The target was PTS sugar transporter subunit IIB from Coriobacteriales.

Target sequence: MANKRVIIACGNGVATSTVVAAKVKDYCAANGVSIDVTQCRMIELHDKADDYDLVVTTGKFSDPDIKTPCIMAISLLTGINEEPTLQKIVAALQD

Starting nanobody, numbered sequentially along the chain: QVQLVESGGGLVQAGGSLRLSCAASGFTLSTYSVAWYRQAPGKEREWVAAISSGGDDTRYADSVKGRFTISRDNAKNTVYLQMNSLKPEDTAVYYCNVFREDGGDLDEEYWGQGTQVTVSA

Modelled complex:
């Protein structure tokens, strides 16, 4: 069974911390979802996003040509009220 | 129309204090979480501190814990960043922005022009 592929992008110049990537990976694992995480800059998403099962961003991202679902996760950067965002991510990765 | 305006920056000696303000116009801050960010020349913008919409949850980046305090005053539609024990490495343009606690999208990103903080040795 192949792992789900998640790409995490810095939003609008805000540096994406490895803490966000770790939170997503740990929460998914605790819920039975194994993922591979790639970090990139927001500008790279237009070229990369459709190679992944989910896009997670810390800023607004919109591209009508991209089919991969996108979840905005600034709560994971700050740590405030992060559980609803983590639940959305797991749900998006469960078939 | 909808605007966030940062103020309160300035030049201060190391060890000094400044209080930054983030004032909203055209909308009410009380339903949003607010975060402060900073950007030094040649570096990416980094998160500094955040406060929940109710004000009961505050979080800080490790580099500022114990020195900076975020607070809000809903009557003034304003969020503050109290910066104590300032160091030269705190020199940056400081920005605030809002985010929704439920992870929902914003219609627009509301980055203002920021407020410059310069800490001399």
């Amino acid at each position: 069974m192949a792992n789900k592929r998640v790409i995490i992008a810095c939003g609008n110049g805000v540096a994406t911390s490895t803490v966000v990537a770790a939170k997503v990976k740990d929460y998914c694992a605790a819920n039975g979802v194994s993922i591979d995480v790639t970090q990139c800059r927001m500008i790279e998403l237009h070229d990369k996003a459709d190679d992944y099962d989910l896009v997670v961003t810390t800023g607004k991202f919109s591209d009508p040509d991209i089919k991969t679902p996108c979840i905005m996760a600034i709560s994971l950067l700050t740590g405030i009220n992060e559980e609803p965002t983590l639940q959305k991510i797991v749900a998006a990765l469960q078939d | 129309q909808v605007q966030l305006v940062e103020s309160g920056g300035g030049l201060v000696q190391a060890g000094g204090s400044l209080r930054l303000s983030c004032a909203a116009s055209g909308f009410t801050l009380s339903t949003y979480s607010v975060a402060w960010y900073r950007q030094a020349p040649g570096k990416e913008r980094e998160w500094v501190a955040a406060i929940s919409s109710g004000g009961d949850d505050t979080r800080y980046a490790d580099s500022v814990k114990g020195r900076f305090t975020i607070s809000r005053d809903n009557a003034k539609n304003t969020v503050y960043l109290q910066m104590n024990s300032l160091k030269p490495e705190d020199t940056a343009v400081y920005y605030c922005n809002v985010f929704r606690e439920d992870g929902g999208d914003l219609d627009e990103e509301y980055w203002g022009q920021g407020t410059q903080v310069t800490v001399s040795a």

All structures and binding effects described here were computed, and none was measured experimentally.

## Round 1: A35Q/D105S

Following A35Q/D105S, the complex showed severely impaired predicted binding. The binder's Ala35, in CDR1, had made no steady contact, and Asp105, in CDR3, had only grazed target Met72. The variant could not be placed reliably on the target, and those sparse contacts did not explain why.

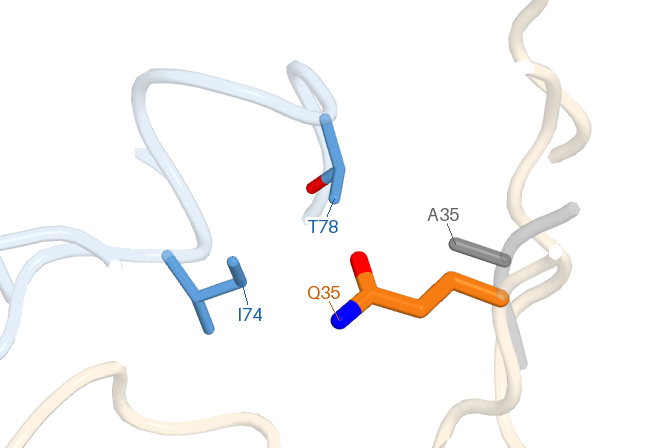
A35Q near target Ile74 and Thr78, with the old side chain gray, the new one orange and target residues blue. Throughout, dashed lines are the polar contacts of just the one model drawn; some don't hold up in repeat predictions, and the text doesn't count them.

## Round 2: F99E/L106P

Relative to the running best, still the starting design, F99E/L106P was predicted to bind worse. In CDR3, Phe99 had rested against target Ile74, Thr78 and Ile80, while Leu106 had no consistent partner. No dependable binding mode emerged. A carboxylate probably suited that largely nonpolar patch poorly, though proline could also have distorted the loop.

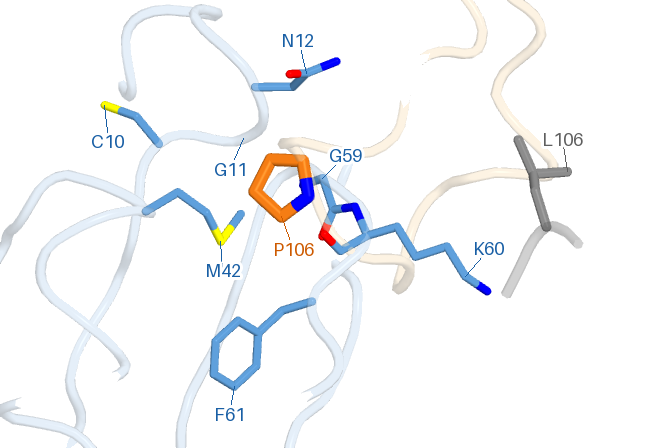
L106P overlaid on the earlier pose, near target Asn12, Gly59, Lys60 and Phe61.

## Round 3: S52A/E101S/G103S/L106F

For predicted binding, S52A/E101S/G103S/L106F was very harmful. Ser52, in CDR2, had touched target Ile80, and Glu101 had lain against target Asn81, hydrogen bonding to it through its own backbone. Gly103 and Leu106 had made little contact. The variant's placement was uncertain, and no single mutation could be blamed.

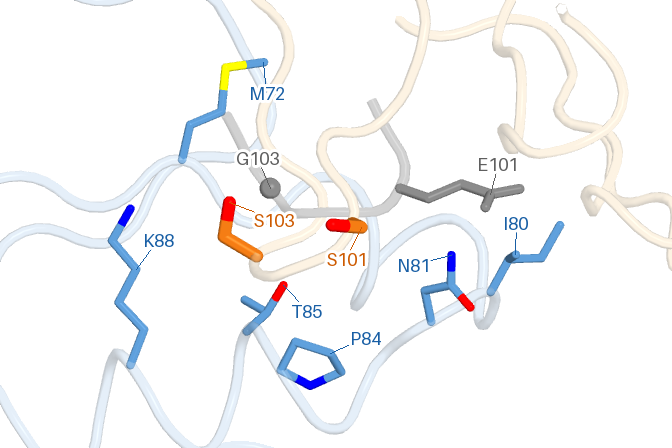
G103S and E101S near target Met72, Asn81, Thr85 and Lys88.

## Round 4: G55I

Put simply, G55I made the modeled binder stick much less tightly. Gly55, in CDR2, had no lasting target contact, yet replacing it left no convincing pose. The loop may have needed a backbone conformation that glycine adopts easily and a β-branched residue resists.

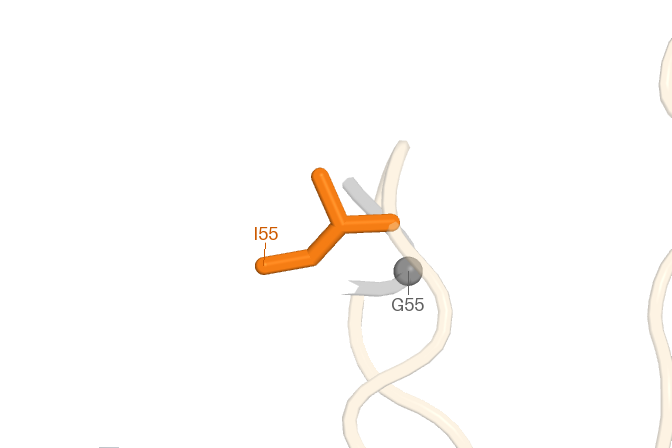
G55I, with no target residue close enough to be drawn.

## Round 5: E101F

Against the running best, E101F was predicted to leave a poorer binder. The new CDR3 ring settled against target Ile74 and Ser75, and the binder's Ala50 reached Ile80, but Glu101's contacts with Asn81 disappeared. The added nonpolar packing apparently did not repay the rearrangement.

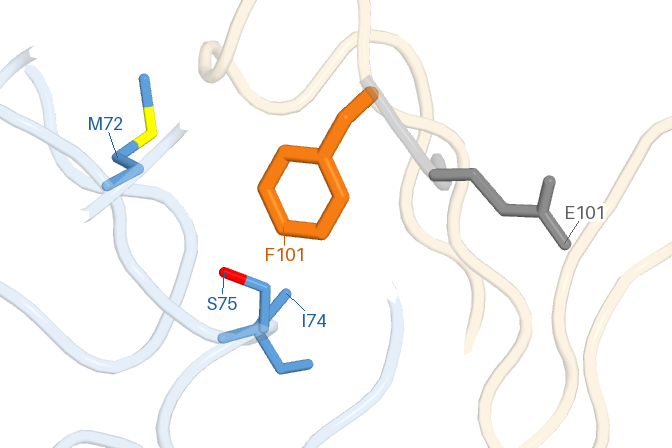
E101F near target Met72, Ile74 and Ser75, with the old binder overlaid on the new pose.

## Round 6: S52M

Following S52M, modeled binding was badly impaired. Ser52 had sat against target Ile80, and the methionine variant found no well-defined position on the target. Although methionine can pair well with isoleucine, this part of CDR2 may have lacked room for it.

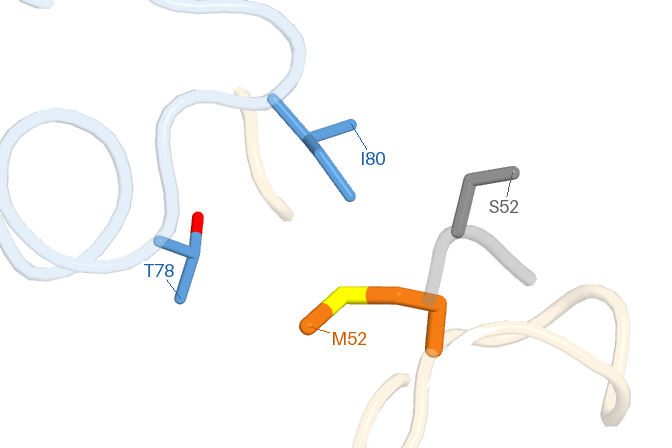
S52M beside target Thr78 and Ile80.

## Round 7: F99Y

Relative to the running best, F99Y was predicted to bind better, and it was carried forward. The CDR3 ring still lay against target Ile74 and Thr78, now also touched Ser75, and no longer packed against Ile80. Tyrosine added hydrogen bonds to Thr78 and the Ile80 backbone, suggesting that its hydroxyl satisfied polar groups bordering the nonpolar patch.

Elsewhere, the binder's Glu44 met target Gly13, Asp57 met Ile80, and Glu101 bonded to Asn81 through its side chain instead of its backbone.

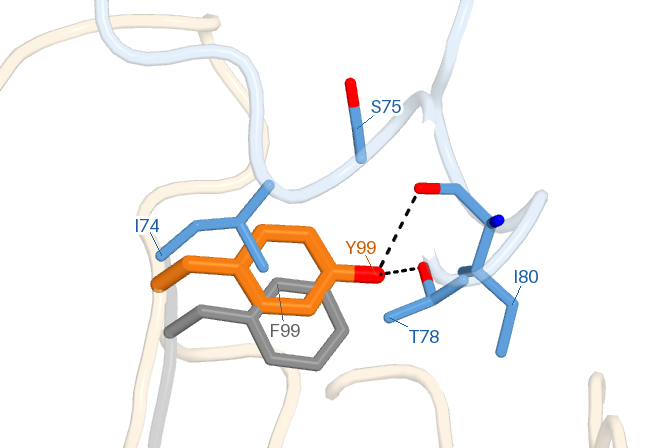
F99Y among target Ile74, Ser75, Thr78 and Ile80.

## Round 8: R59L

For binding to the target, R59L was predicted to be highly damaging. Arg59, in CDR2, had leaned on target Ile80 and hydrogen bonded to the Gly79 backbone. With leucine, the complex could not be modeled reliably. A shorter, branched, uncharged side chain may have been a poor match for this target loop.

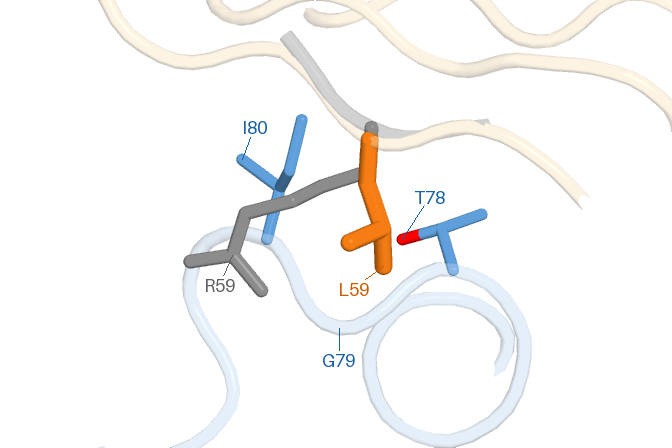
R59L overlaid on the earlier pose, beside target Thr78, Gly79 and Ile80.

## Round 9: R59K/D105N

Put simply, R59K/D105N was expected to make the binder stick more tightly, and both mutations joined F99Y in the running best. Lys59 stayed against target Ile80 but lacked arginine's bond to Gly79, so that bond appeared dispensable. Asn105 kept aspartate's hydrogen bond to the target's Met72 backbone, packed against that residue and also bonded to the Cys70 backbone. An amide, which both donates and accepts hydrogen bonds, plausibly suited this stretch, though neither mutation was tested alone.

The binder's Glu109 gained a bond to the target's Lys60 backbone, while Gly103 and Leu106 lost backbone bonds to Lys88 and Lys60, respectively.

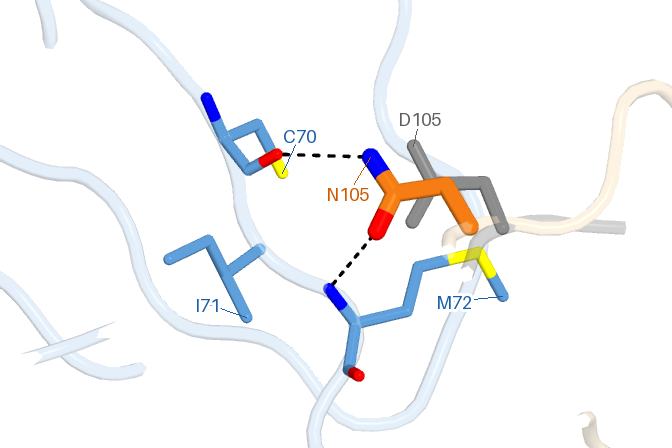
D105N alongside target Cys70, Ile71 and Met72.

## Round 10: E101R

Against the running best, E101R was predicted to leave a far poorer binder. Glu101 had touched and hydrogen bonded to target Asn81, whereas the arginine variant had no trustworthy pose. Reversing the charge and lengthening the side chain may have unsettled CDR3 in this background.

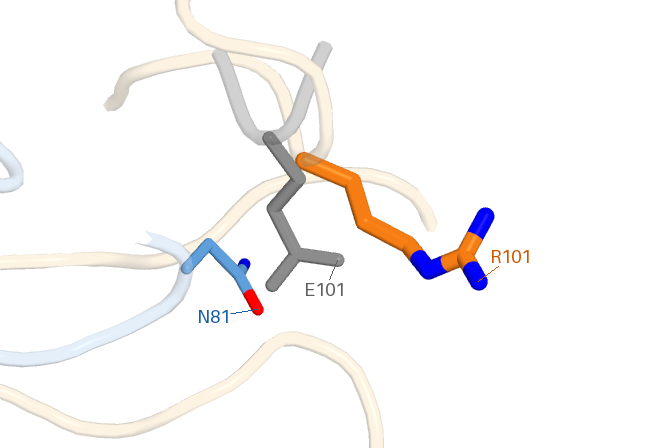
E101R near target Asn81.

## Round 11: L106Y

Following L106Y, the complex showed sharply weaker predicted binding. Leu106 had by now come to rest against target Met72, which tyrosine only brushed. The binder also lost hydrogen bonds from Tyr99 to Ile80, Asn105 to Cys70 and Asp107 to Lys60, suggesting that the bulkier ring shifted much of CDR3.

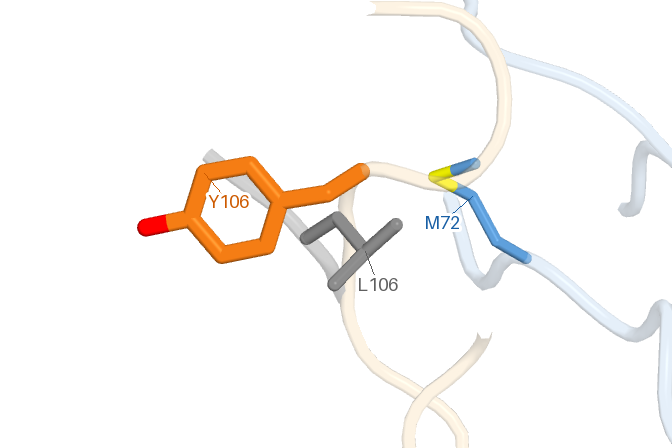
L106Y near target Met72.

## Round 12: L106D

Relative to the running best, L106D was predicted to bind far worse. Aspartate scarcely reached target Met72, and the neighboring Asp107 lost its backbone bond to target Lys60. This arrangement of CDR3 seemed to depend on leucine's nonpolar contact with methionine, which a short, charged side chain could not supply.

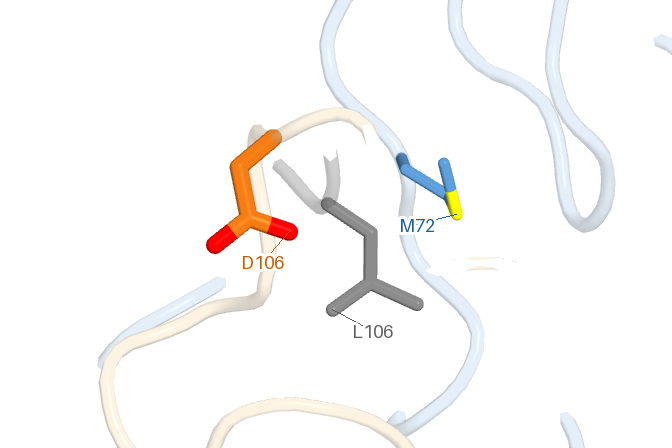
L106D near target Met72.

## Round 13: L29I/S33T/E101R/L106D

For predicted binding, L29I/S33T/E101R/L106D was beneficial, and the whole set entered the running best. In CDR1, position 29 stayed out of contact, while Thr33 packed against target Ile80, which serine had only skimmed, perhaps thanks to its extra methyl group. Arg101 and Asp106 gave up their predecessors' contacts with Asn81 and Met72 and found no steady replacements.

Tyr99 lost its bond to Ile80, and Asn105 its bonds to Cys70 and Met72. In the framework, however, Tyr37 and Arg45 now pressed against target Val14, and Arg45 bonded to the Asn12 backbone. E101R and L106D had each been harmful alone, so the combination probably supported a different fit, for which no one mutation could take credit.

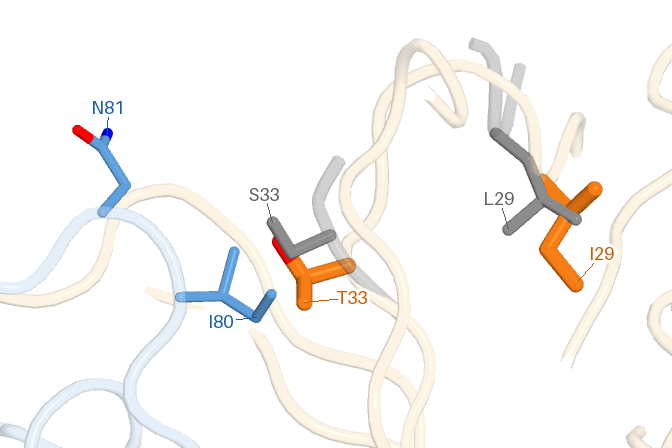
S33T and L29I, with target Ile80 and Asn81.

## Round 14: D107Q

Put simply, D107Q left the modeled binder sticking about as tightly as before, and it was not kept. Gln107, in CDR3, still touched target Met72 but lost aspartate's salt bridge, backbone bond and packing with Lys60. Glu109 also stopped packing against Lys60. That charge pair apparently contributed little overall, perhaps because water competed for it.

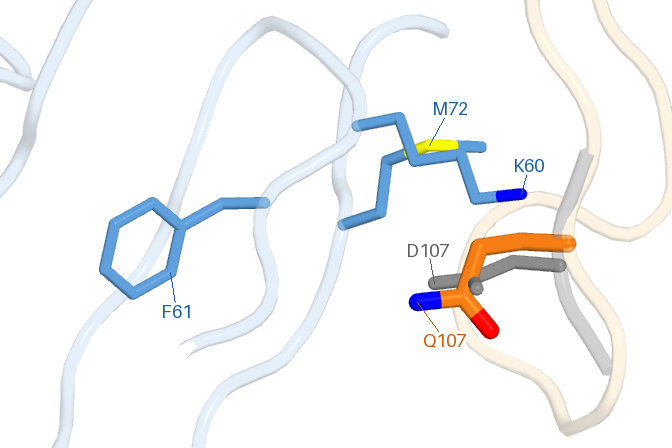
D107Q beside target Lys60, Phe61 and Met72.

## Round 15: A35G/E109Y

Against the running best, A35G/E109Y was predicted to leave a much poorer binder. Gly35 lost alanine's faint contact with target Thr78. Tyr109, in CDR3, retained glutamate's contacts with Gly59 and Lys60 but exchanged Ile74 for Met72. The binder's Asp57 left Ile80, and Asp102 left Ala73. Arg101 gained a bond to target Thr85 but approached the similarly charged Lys88. Repulsion and lost packing may both have mattered, and either mutation could have caused the shift.

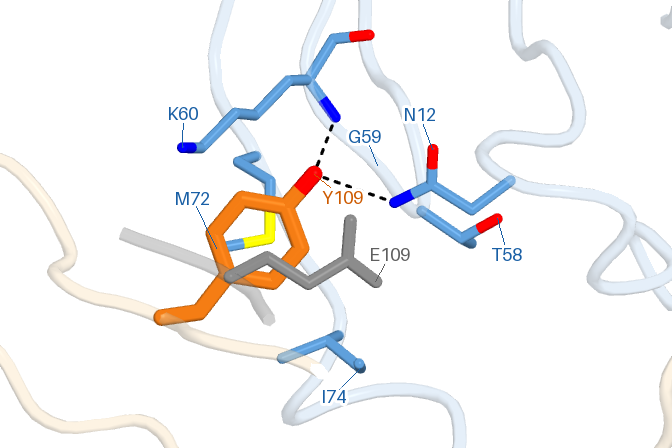
E109Y near target Gly59, Lys60, Met72 and Ile74.

## Round 16: Y99W/G103P

Following Y99W/G103P, computed binding deteriorated greatly. Trp99 touched target Met72, Ile74 and Ser75 but lost tyrosine's packing and hydrogen bond with Thr78. Pro103 lost glycine's backbone-to-backbone bond with Met72, possibly because proline lacks an amide hydrogen and restricts the loop. The binder's Asp57 and Asp102 again came away from Ile80 and Ala73. The two mutations' effects could not be separated.

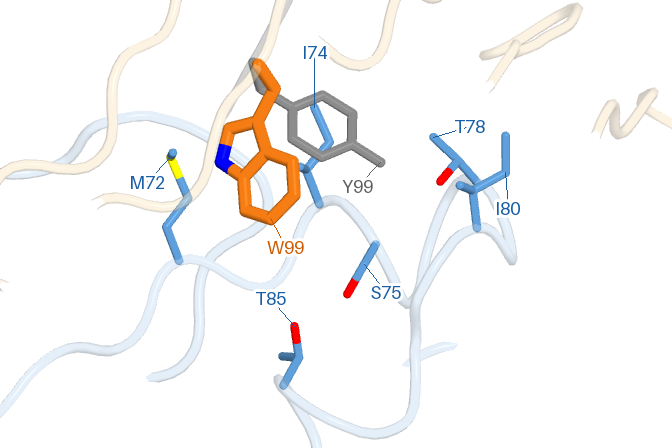
Y99W among target Met72, Ile74, Ser75, Thr78 and Ile80.

## What the predictions favored

The best design overall came from round 13 and carried L29I/S33T/R59K/F99Y/E101R/D105N/L106D. It was predicted to bind far better than the start, with a confidently modeled interface.

Final sequence: QVQLVESGGGLVQAGGSLRLSCAASGFTISTYTVAWYRQAPGKEREWVAAISSGGDDTKYADSVKGRFTISRDNAKNTVYLQMNSLKPEDTAVYYCNVYRRDGGNDDEEYWGQGTQVTVSA

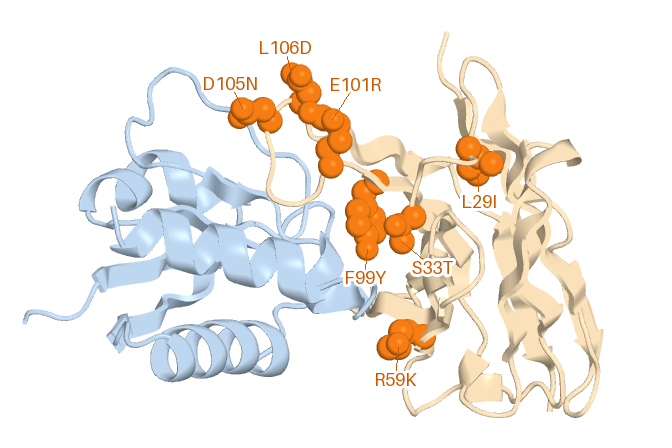
The final complex, with the target pale blue, the binder pale orange and side chains that differ from the start as orange spheres.

The predictions favored covering the target's Ile74, Leu77, Thr78 and Ile80 with closely fitting side chains. Tyrosine at binder position 99, combining a ring with a hydrogen bond to Thr78, was the only mutation that improved predicted binding alone. Trp47 and Ala50 also covered this helical patch, while Thr33, Asp57 and Lys59 met Ile80. The framework's Tyr37, Arg45 and Trp111 extended the packing to target Val14.

Polar contacts were largely with the target's backbone: binder Asp102 with Ala73 through Ser75, Gly103 with Met72, Glu109 with Lys60, and Arg45 with the Asn12 loop. The Asp107 salt bridge appeared optional.

The models favored keeping positions 52 and 55 small and position 59 long and basic. They disfavored phenylalanine at 101 and tyrosine at 106 and, with less certainty because those mutations came in groups, changes to Ala35, Gly103 or Glu109 and glutamate or tryptophan at 99. Arg101 and Asp106 were favored only together and alongside the CDR1 mutations, so neither should be introduced alone on this evidence.